Nanobody design against a Syncephalis pseudoplumigaleata syntaxin-like protein

The target was the syntaxin-like protein-domain-containing protein from Syncephalis pseudoplumigaleata.

Target sequence, possibly a single domain: MSFYDLEAGLSAGASTPANALRSGLQSHDPAYTELISRIQTRVLTSNSNNTRIQRLIQRLGTHNDSPKNHDELHTLLEETHKLVCDTMADIKRLGSFPGKTPQEMKARKVEQQRLSRDYQMVIDKFKGAQQFAAERLQTLKIRAEAQHKLNANIRLQQVMENDITFNESMIQQRDE

Starting nanobody, numbered sequentially along the chain: EVQLVESGGGLVQAGGSLRLSCVASGITIRNLWMAWYRQPPGNERDWVATITPGGTGYADSVKGRFTVSRDNAKNTLYLQMNSLEPEDTATYYCWDLDDDIWGQGTLVTVSS

Predicted complex (target, then binder):
């Protein structure tokens, strides 16, 4: 299931919590349900943020560009970087809810793997947006204040690369 | 061929400690979802503990007393059992979710 279909998948009934709860739960865990819901919300917000970032980047160097536009872009990049880190931590934390039966554990592993793959697509879009923003600002040679913000964006991109390296190490398993 | 071999079971007095080992061959356990189950005499197999790349989980009856861990260099899963109670008496099984493979089990008997 892709991230843009999460809402549809939740309402489709096949694995919806309401139907599973009524037909004799394999495992009812409110903490797990809350974590899944939070991840889904954060995924939606991350996608929305990526779209907004793209719009702000497209304004760079046009007649619609302004110092306010640059401030919004900087703020949104910082907020989205934190959101990406928090969401990856949430997906990792799903491993603390493995379920009680072999069947439950298999289903929960599949769910974690699907969420991790789908969110990697969001991360890749964000990294591309960071790189494109840096390239666009450099090419347009925007005022001294914008060059100061460009230096801040370069530092933000370096922090994001460190976070992506951590996400990649999650695929290879961290030592206990 | 994939095999899991448990060891470390035995007779211990209540309040004592044991460490169980599950040695894997034919696979690398580094990033696998693995678990310990136990079967008390005359009862069904119960979940004890799970280890995943993202963390660990424990049954309520063993939280704070048991610790699951793994040593990737030795390709071995462990269960450290402290403050053992007679209710912990069971055959303990190692399980690999990814390959759906069980070990043969190791018997733990806790005497009062």
């Amino acid at each position: 299931m892709s991230f843009y279909d999460l809402e549809a998948g939740l309402s489709a009934g096949a694995s919806t919590p309401a139907n599973a709860l009524r037909s004799g739960l394999q495992s009812h865990d409110p903490a797990y349900t809350e974590l899944i819901s939070r991840i889904q919300t954060r995924v939606l917000t991350s996608n929305s943020n990526n779209t907004r970032i793209q719009r702000l980047i497209q304004r760079l160097g046009t007649h619609n560009d302004s110092p306010k536009n640059h401030d919004e872009l900087h703020t949104l990049l910082e907020e989205t970087h934190k959101l990406v880190c928090d969401t990856m931590a949430d997906i990792k934390r799903l491993g603390s809810f493995p379920g009680k039966t072999p069947q439950e554990m298999k289903a929960r592993k599949v769910e974690q793997q699907r969420l991790s793959r789908d969110y990697q697509m969001v991360i890749d879009k964000f990294k591309g947006a960071q790189q494109f923003a840096a390239e666009r600002l450099q090419t347009l040679k925007i005022r001294a204040e914008a060059q100061h913000k460009l230096n801040a964006n370069i530092r933000l991109q370096q922090v994001m690369e460190n976070d992506i390296t951590f996400n990649e190490s999650m695929i290879q398993q961290r030592d206990e | 061929e994939v095999q899991l071999v448990e060891s470390g079971g035995g007779l211990v007095q209540a309040g004592g400690s044991l460490r169980l080992s599950c040695v894997a061959s034919g696979i690398t356990i580094r990033n696998l979802w693995m678990a310990w189950y136990r079967q008390p005499p005359g009862n069904e197999r119960d979940w004890v503990a799970t280890i995943t790349p993202g963390g660990t989980g424990y049954a309520d009856s063993v939280k704070g007393r048991f610790t699951v861990s793994r040593d990737n260099a030795k390709n071995t899963l462990y269960l450290q059992m402290n403050s053992l109670e007679p209710e912990d008496t069971a055959t303990y099984y190692c399980w690999d979710l990814d390959d759906d493979i069980w070990g043969q089990g190791t018997l733990v008997t806790v005497s009062s």

Every structure here was predicted, and every binding outcome was inferred from those models rather than measured.

1. Gly55Phe, in the binder's CDR2, made the modelled interaction much weaker than that of the starting design. The glycine had only grazed target Gly95 and Ser96, and with phenylalanine the binder could not be placed reliably. In this background the loop may have been unable to accommodate a large ring. The starting sequence remained the working design.

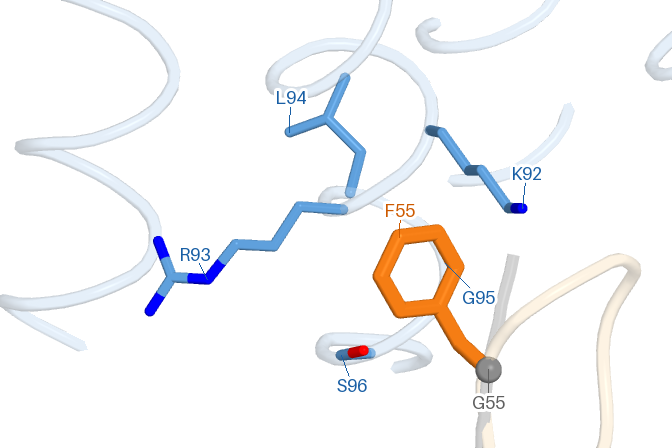
Gly55Phe is overlaid on the earlier pose near target Lys92, Arg93, Gly95 and Ser96, with the old residue gray, the new one orange and the target's residues blue. Each close-up shows one of several predicted models, with close polar atoms joined by dashes; the text goes by what most predictions agree on, which may be fewer bonds.

2. With Thr50Asn in CDR2, predicted affinity increased. Threonine had rested against target Pro98 and Met105; asparagine kept the Met105 contact and hydrogen-bonded to the backbone of target Gly95. The pose shifted: binder Trp33 left target Pro98 and reached Gln112, while binder Tyr37 gained packing and a backbone hydrogen bond with target Thr101. An amide reaches farther than threonine's hydroxyl, which may have suited the target's exposed backbone. This became the working design.

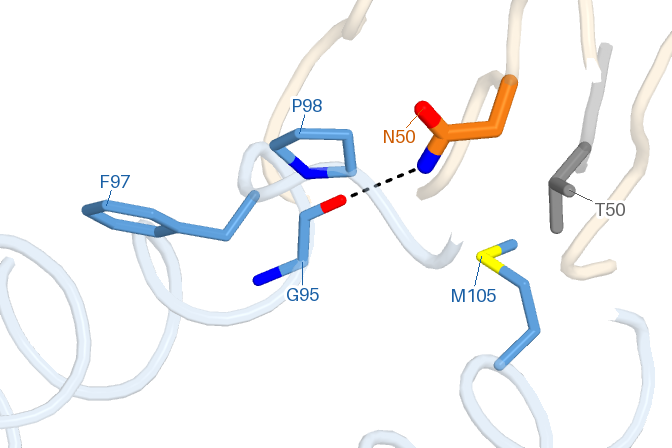
Thr50Asn is shown with target Gly95, Phe97, Pro98 and Met105.

3. Trp95Phe, in CDR3, left predicted affinity about the same. Tryptophan had touched target Pro102, Met105 and Lys106, whereas the smaller ring reached only Pro102. Binder Tyr37 lost its hydrogen bond to target Thr101, and binder Asp100 its salt bridge to target Lys106. Binder Trp33 and Ala35 settled against target Met105, perhaps offsetting those losses. The working design did not change.

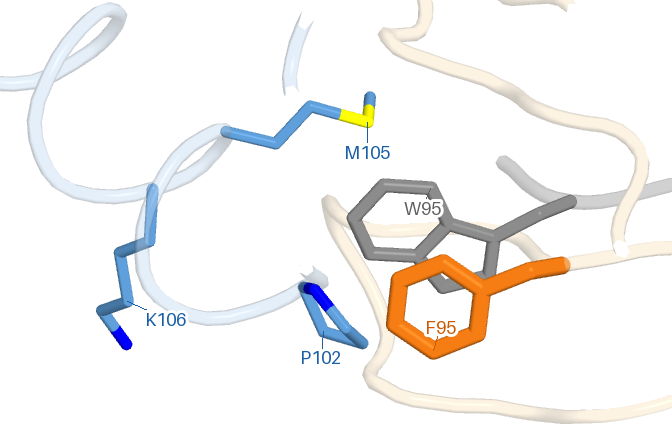
Trp95Phe is shown beside target Pro102, Met105 and Lys106.

4. Predicted affinity decreased sharply with Asp98Ile in CDR3. The aspartate had formed a salt bridge with target Lys109, and the edited design had no dependable binding pose. Isoleucine cannot pair with a positive charge, so losing that bridge was a likely cause. The edit was dropped.

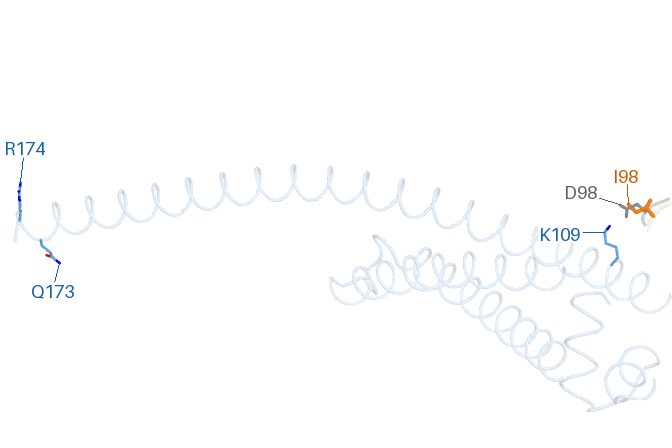
Asp98Ile appears with target Lys109, Gln173 and Arg174.

5. The modelled interaction got weaker with Trp95Pro in CDR3. Proline kept none of tryptophan's packing against target Pro102, Met105 and Lys106. Binder Leu97 also parted from target Lys109, and binder Asp100 lost its salt bridge to target Lys106. New contacts from binder Trp33 to target Met105 and Gln112, and from binder Tyr37 to the backbone of target Gly99, did not compensate. Proline was probably too short to replace an aromatic ring and may have strained the backbone. It was not kept.

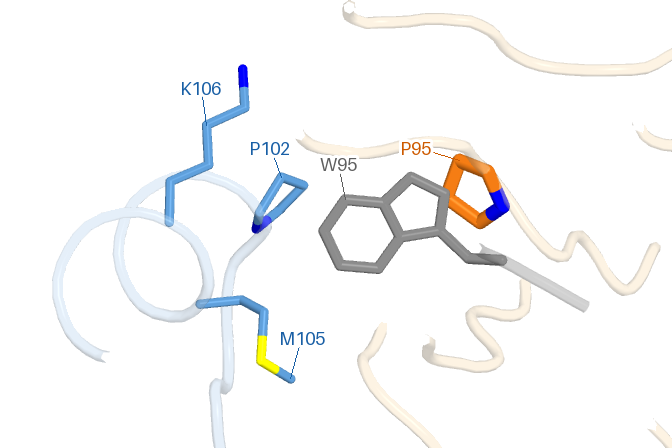
Trp95Pro is drawn with target Pro102, Met105 and Lys106.

6. Gly54Arg, in CDR2, caused a large decrease in predicted affinity. The glycine had lain just within reach of target Lys92, Ser96 and Phe166, and no convincing complex emerged with arginine. A long, positive side chain may have been crowded or repelled near target Lys92 and Arg93, or the loop may have needed glycine's flexibility. The working design kept Gly54.

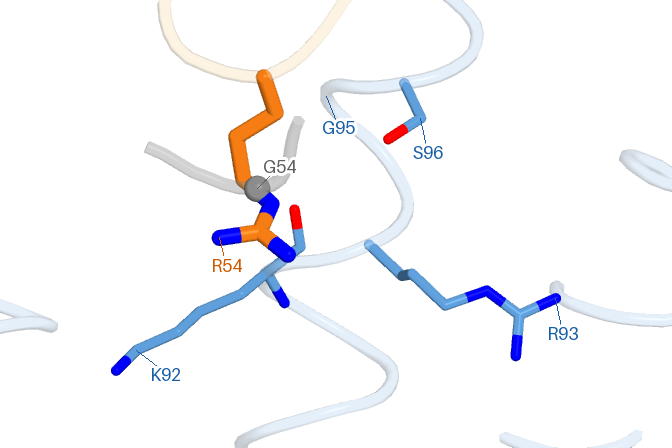
Gly54Arg is shown near target Lys92, Arg93, Gly95 and Ser96.

7. After Leu97Met in CDR3, the modelled interaction was weaker. Both side chains lay against target Met105, Lys106 and Lys109, so the contacts did not explain the difference. Branched leucine may simply have fitted this helical surface better than the more flexible methionine. Leucine stayed.

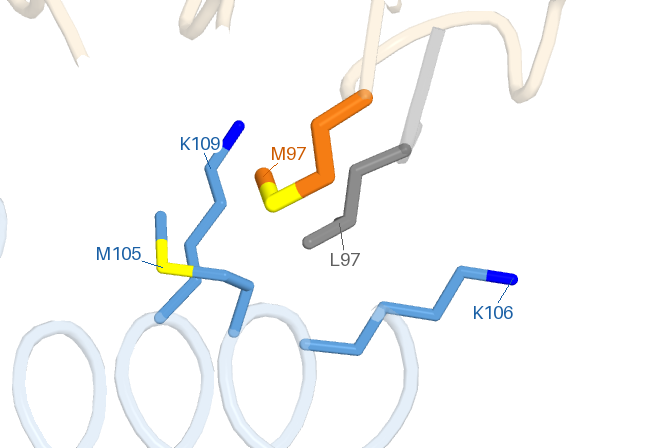
Leu97Met appears beside target Met105, Lys106 and Lys109.

8. Predicted affinity was essentially unchanged by Asp99Gly in CDR3. The aspartate's salt bridge to target Arg174 disappeared, and glycine made no lasting contact in its place. That charge pair apparently contributed little, as is common for salt bridges exposed to water. The edit was not carried forward.

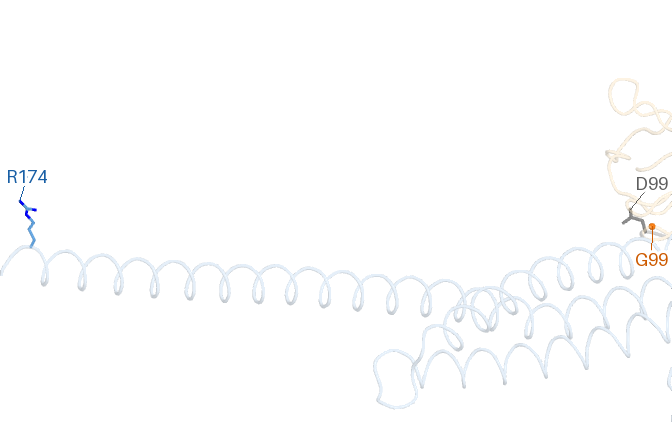
Asp99Gly is shown with target Arg174.

9. Asp100Gly, also in CDR3, decreased predicted affinity. The aspartate had paired with target Lys106, and with glycine the binder's placement became uncertain. Design 3 had lost the same salt bridge at no net cost, so added loop flexibility may have been part of the problem. The working design retained Asp100.

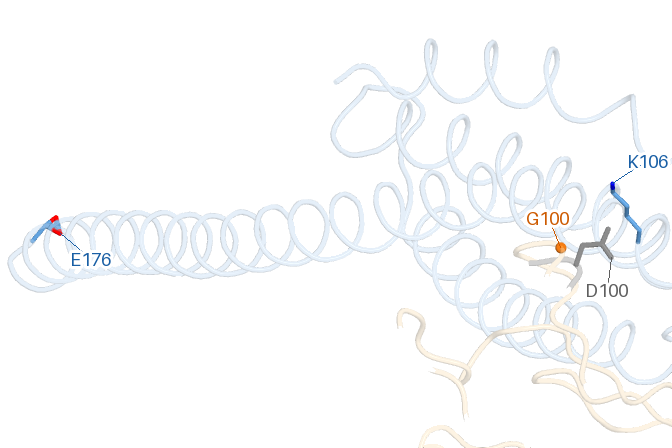
Asp100Gly is drawn with target Lys106 and Glu176.

10. Pro53Phe in CDR2 weakened the modelled interaction. Proline had leaned on target Phe166, but phenylalanine found no stable partner, although binder Trp33 gained contact with target Met105. Proline's compact ring may have supplied both local packing and a useful loop shape. The edit was discarded.

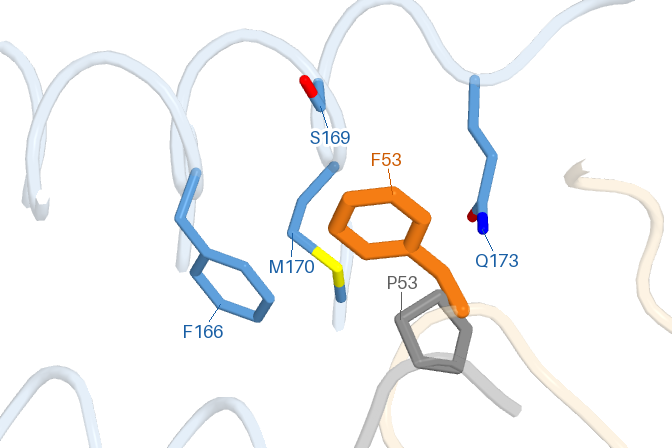
Pro53Phe is shown with target Phe166, Ser169, Met170 and Gln173.

11. Gly55Phe, now made on the working design carrying Asn50, increased predicted affinity. Where glycine had only brushed target Ser96, the ring lay across target Lys92, Arg93, Gly95 and Ser96, plausibly using the backbone and the hydrocarbon stems of the basic side chains. The pose shifted again. Binder Trp33 exchanged target Gln112 for Pro98 and Met105, and binder Tyr37 left target Thr101 to hydrogen-bond with the backbone of Lys100. Only Thr50Asn distinguished this design from design 1, suggesting that asparagine allowed a pose with room for the ring. This became the working design.

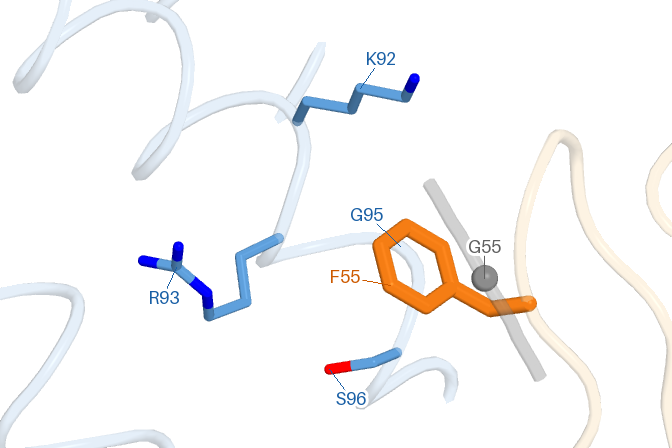
Gly55Phe is shown with target Lys92, Arg93, Gly95 and Ser96.

12. The modelled interaction became far weaker with Ala35Leu in CDR1. Alanine had made only glancing contact with target Met105, and the leucine design gave no trustworthy pose. There was probably too little space here for a larger, branched side chain. Alanine was retained.

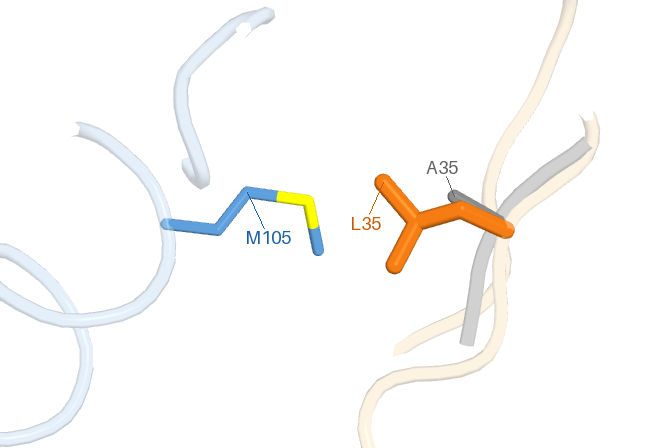
Ala35Leu is overlaid on the earlier pose beside target Met105.

13. Trp95Phe, repeated with Asn50 and Phe55 in place, made the modelled interaction stronger. Tryptophan had contacted target Pro102 and Met105, and phenylalanine kept only Pro102. Binder Ala35 gained packing against target Met105, as did binder Tyr37 against target Lys100, while binder Asp100 lost its packing and salt bridge with target Lys106. The smaller ring may have let its neighbours sit closer. Since the edit had been neutral in design 3, its benefit appeared to depend on binder Phe55. It joined the working design.

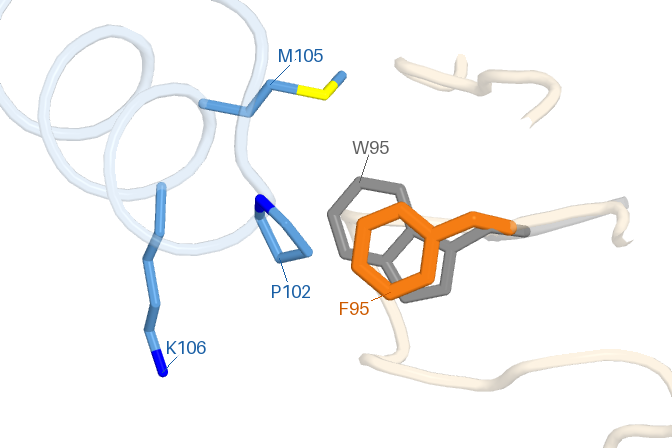
Trp95Phe appears with target Pro102, Met105 and Lys106.

14. Predicted affinity increased with Leu32Ala in CDR1. Neither residue made a persistent contact with the target, so the contacts offered no explanation. An indirect effect on the loop carrying binder Trp33 was possible. The edit was carried into the working design.

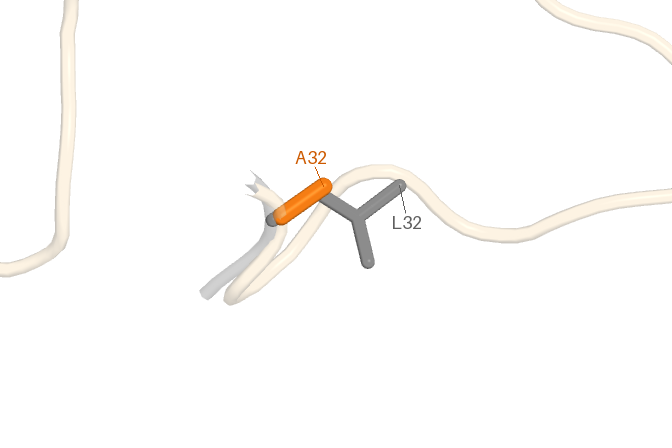
Leu32Ala is shown with the old binder overlaid on the new pose and no target residue near enough to draw.

15. Thr52Ser, in CDR2, greatly decreased predicted affinity. Threonine had hydrogen-bonded to the backbone of target Gly95 and pressed against Pro98; with serine, no reliable pose was found. Serine keeps the hydroxyl but lacks the methyl group, which may have provided packing and held the hydroxyl in position. The working design kept Thr52.

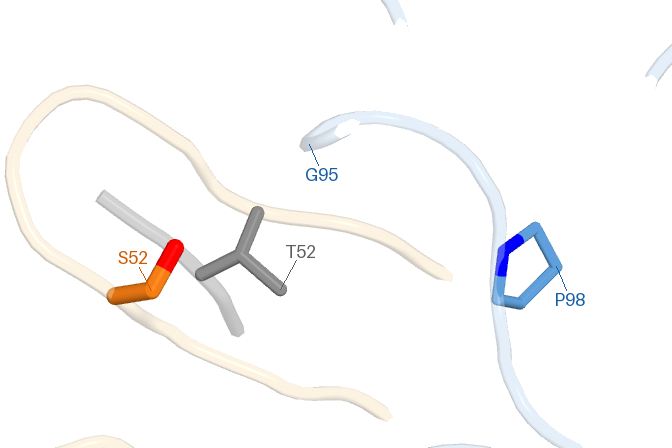
Thr52Ser is drawn beside target Gly95 and Pro98.

16. With Leu97Phe in CDR3, the modelled interaction got much weaker. Leucine had spanned target Met105, Lys106 and Lys109, whereas phenylalanine touched Pro102 and Met105 and left both lysines. The pose moved, and binder Asn50 lost the hydrogen bond it had by then formed with the backbone of target Gly99. The broad, rigid ring probably could not fit where leucine had. The edit was rejected.

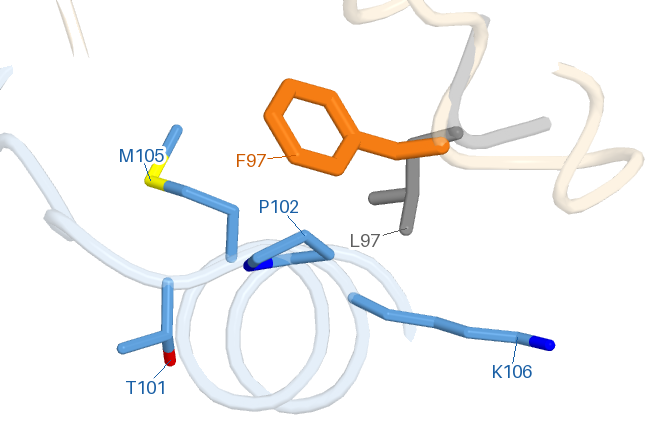
Leu97Phe is shown with target Thr101, Pro102, Met105 and Lys106, with the old binder overlaid on the new pose.

The best design overall was design 14, Leu32Ala+Thr50Asn+Gly55Phe+Trp95Phe. Its predicted affinity was far higher than that of the starting nanobody, and its interface was modelled with moderate confidence.

Final sequence: EVQLVESGGGLVQAGGSLRLSCVASGITIRNAWMAWYRQPPGNERDWVANITPGFTGYADSVKGRFTVSRDNAKNTLYLQMNSLEPEDTATYYCFDLDDDIWGQGTLVTVSS

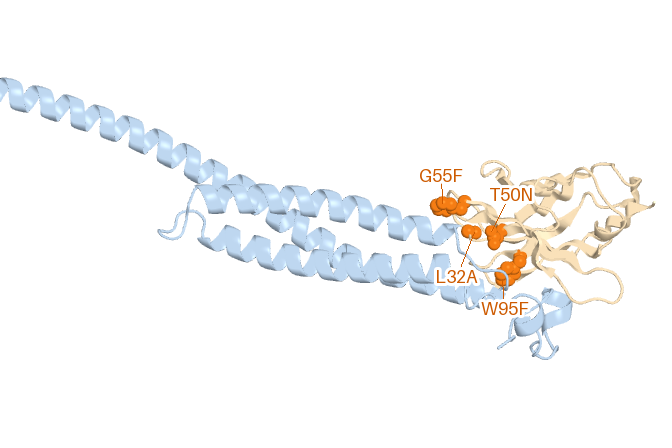
The whole final complex is shown with the target pale blue, the binder pale orange and the side chains that differ from the start as orange spheres.

The predictions favored a binder that covered the target's Pro98 to Thr101 loop and the lysine- and arginine-rich helices on either side. Aromatic side chains supplied much of the final packing. Binder Trp33 met target Gly95, Pro98, Arg108 and Lys109, and binder Phe55 covered target Lys92, Arg93, Gly95 and Ser96. Binder Phe95 reached both target Pro102 and Met105 in the final model. From the framework, binder Trp47 touched target Lys100, and binder Trp102 touched target Glu7 and Pro102.

Polar groups were favored where they could reach the target's backbone: binder Tyr37, Asn50 and Thr52 hydrogen-bonded to target Lys100, Gly99 and Gly95, respectively. The models also preferred an acidic side chain at binder position 98, opposite target Lys109, and a small Ala35 and branched Leu97 against target Met105. Binder Ala32, Pro53, Gly54 and Asp100 did better than the alternatives tried, possibly through loop shape.

The predictions argued against added bulk at binder positions 35, 53 and 54, methionine or phenylalanine at 97, proline at 95, serine at 52, and removing the aspartate at 98 or 100. They also favored certain edits only in combination: binder Phe55 helped once Asn50 was present, and Phe95 helped once Phe55 had joined it.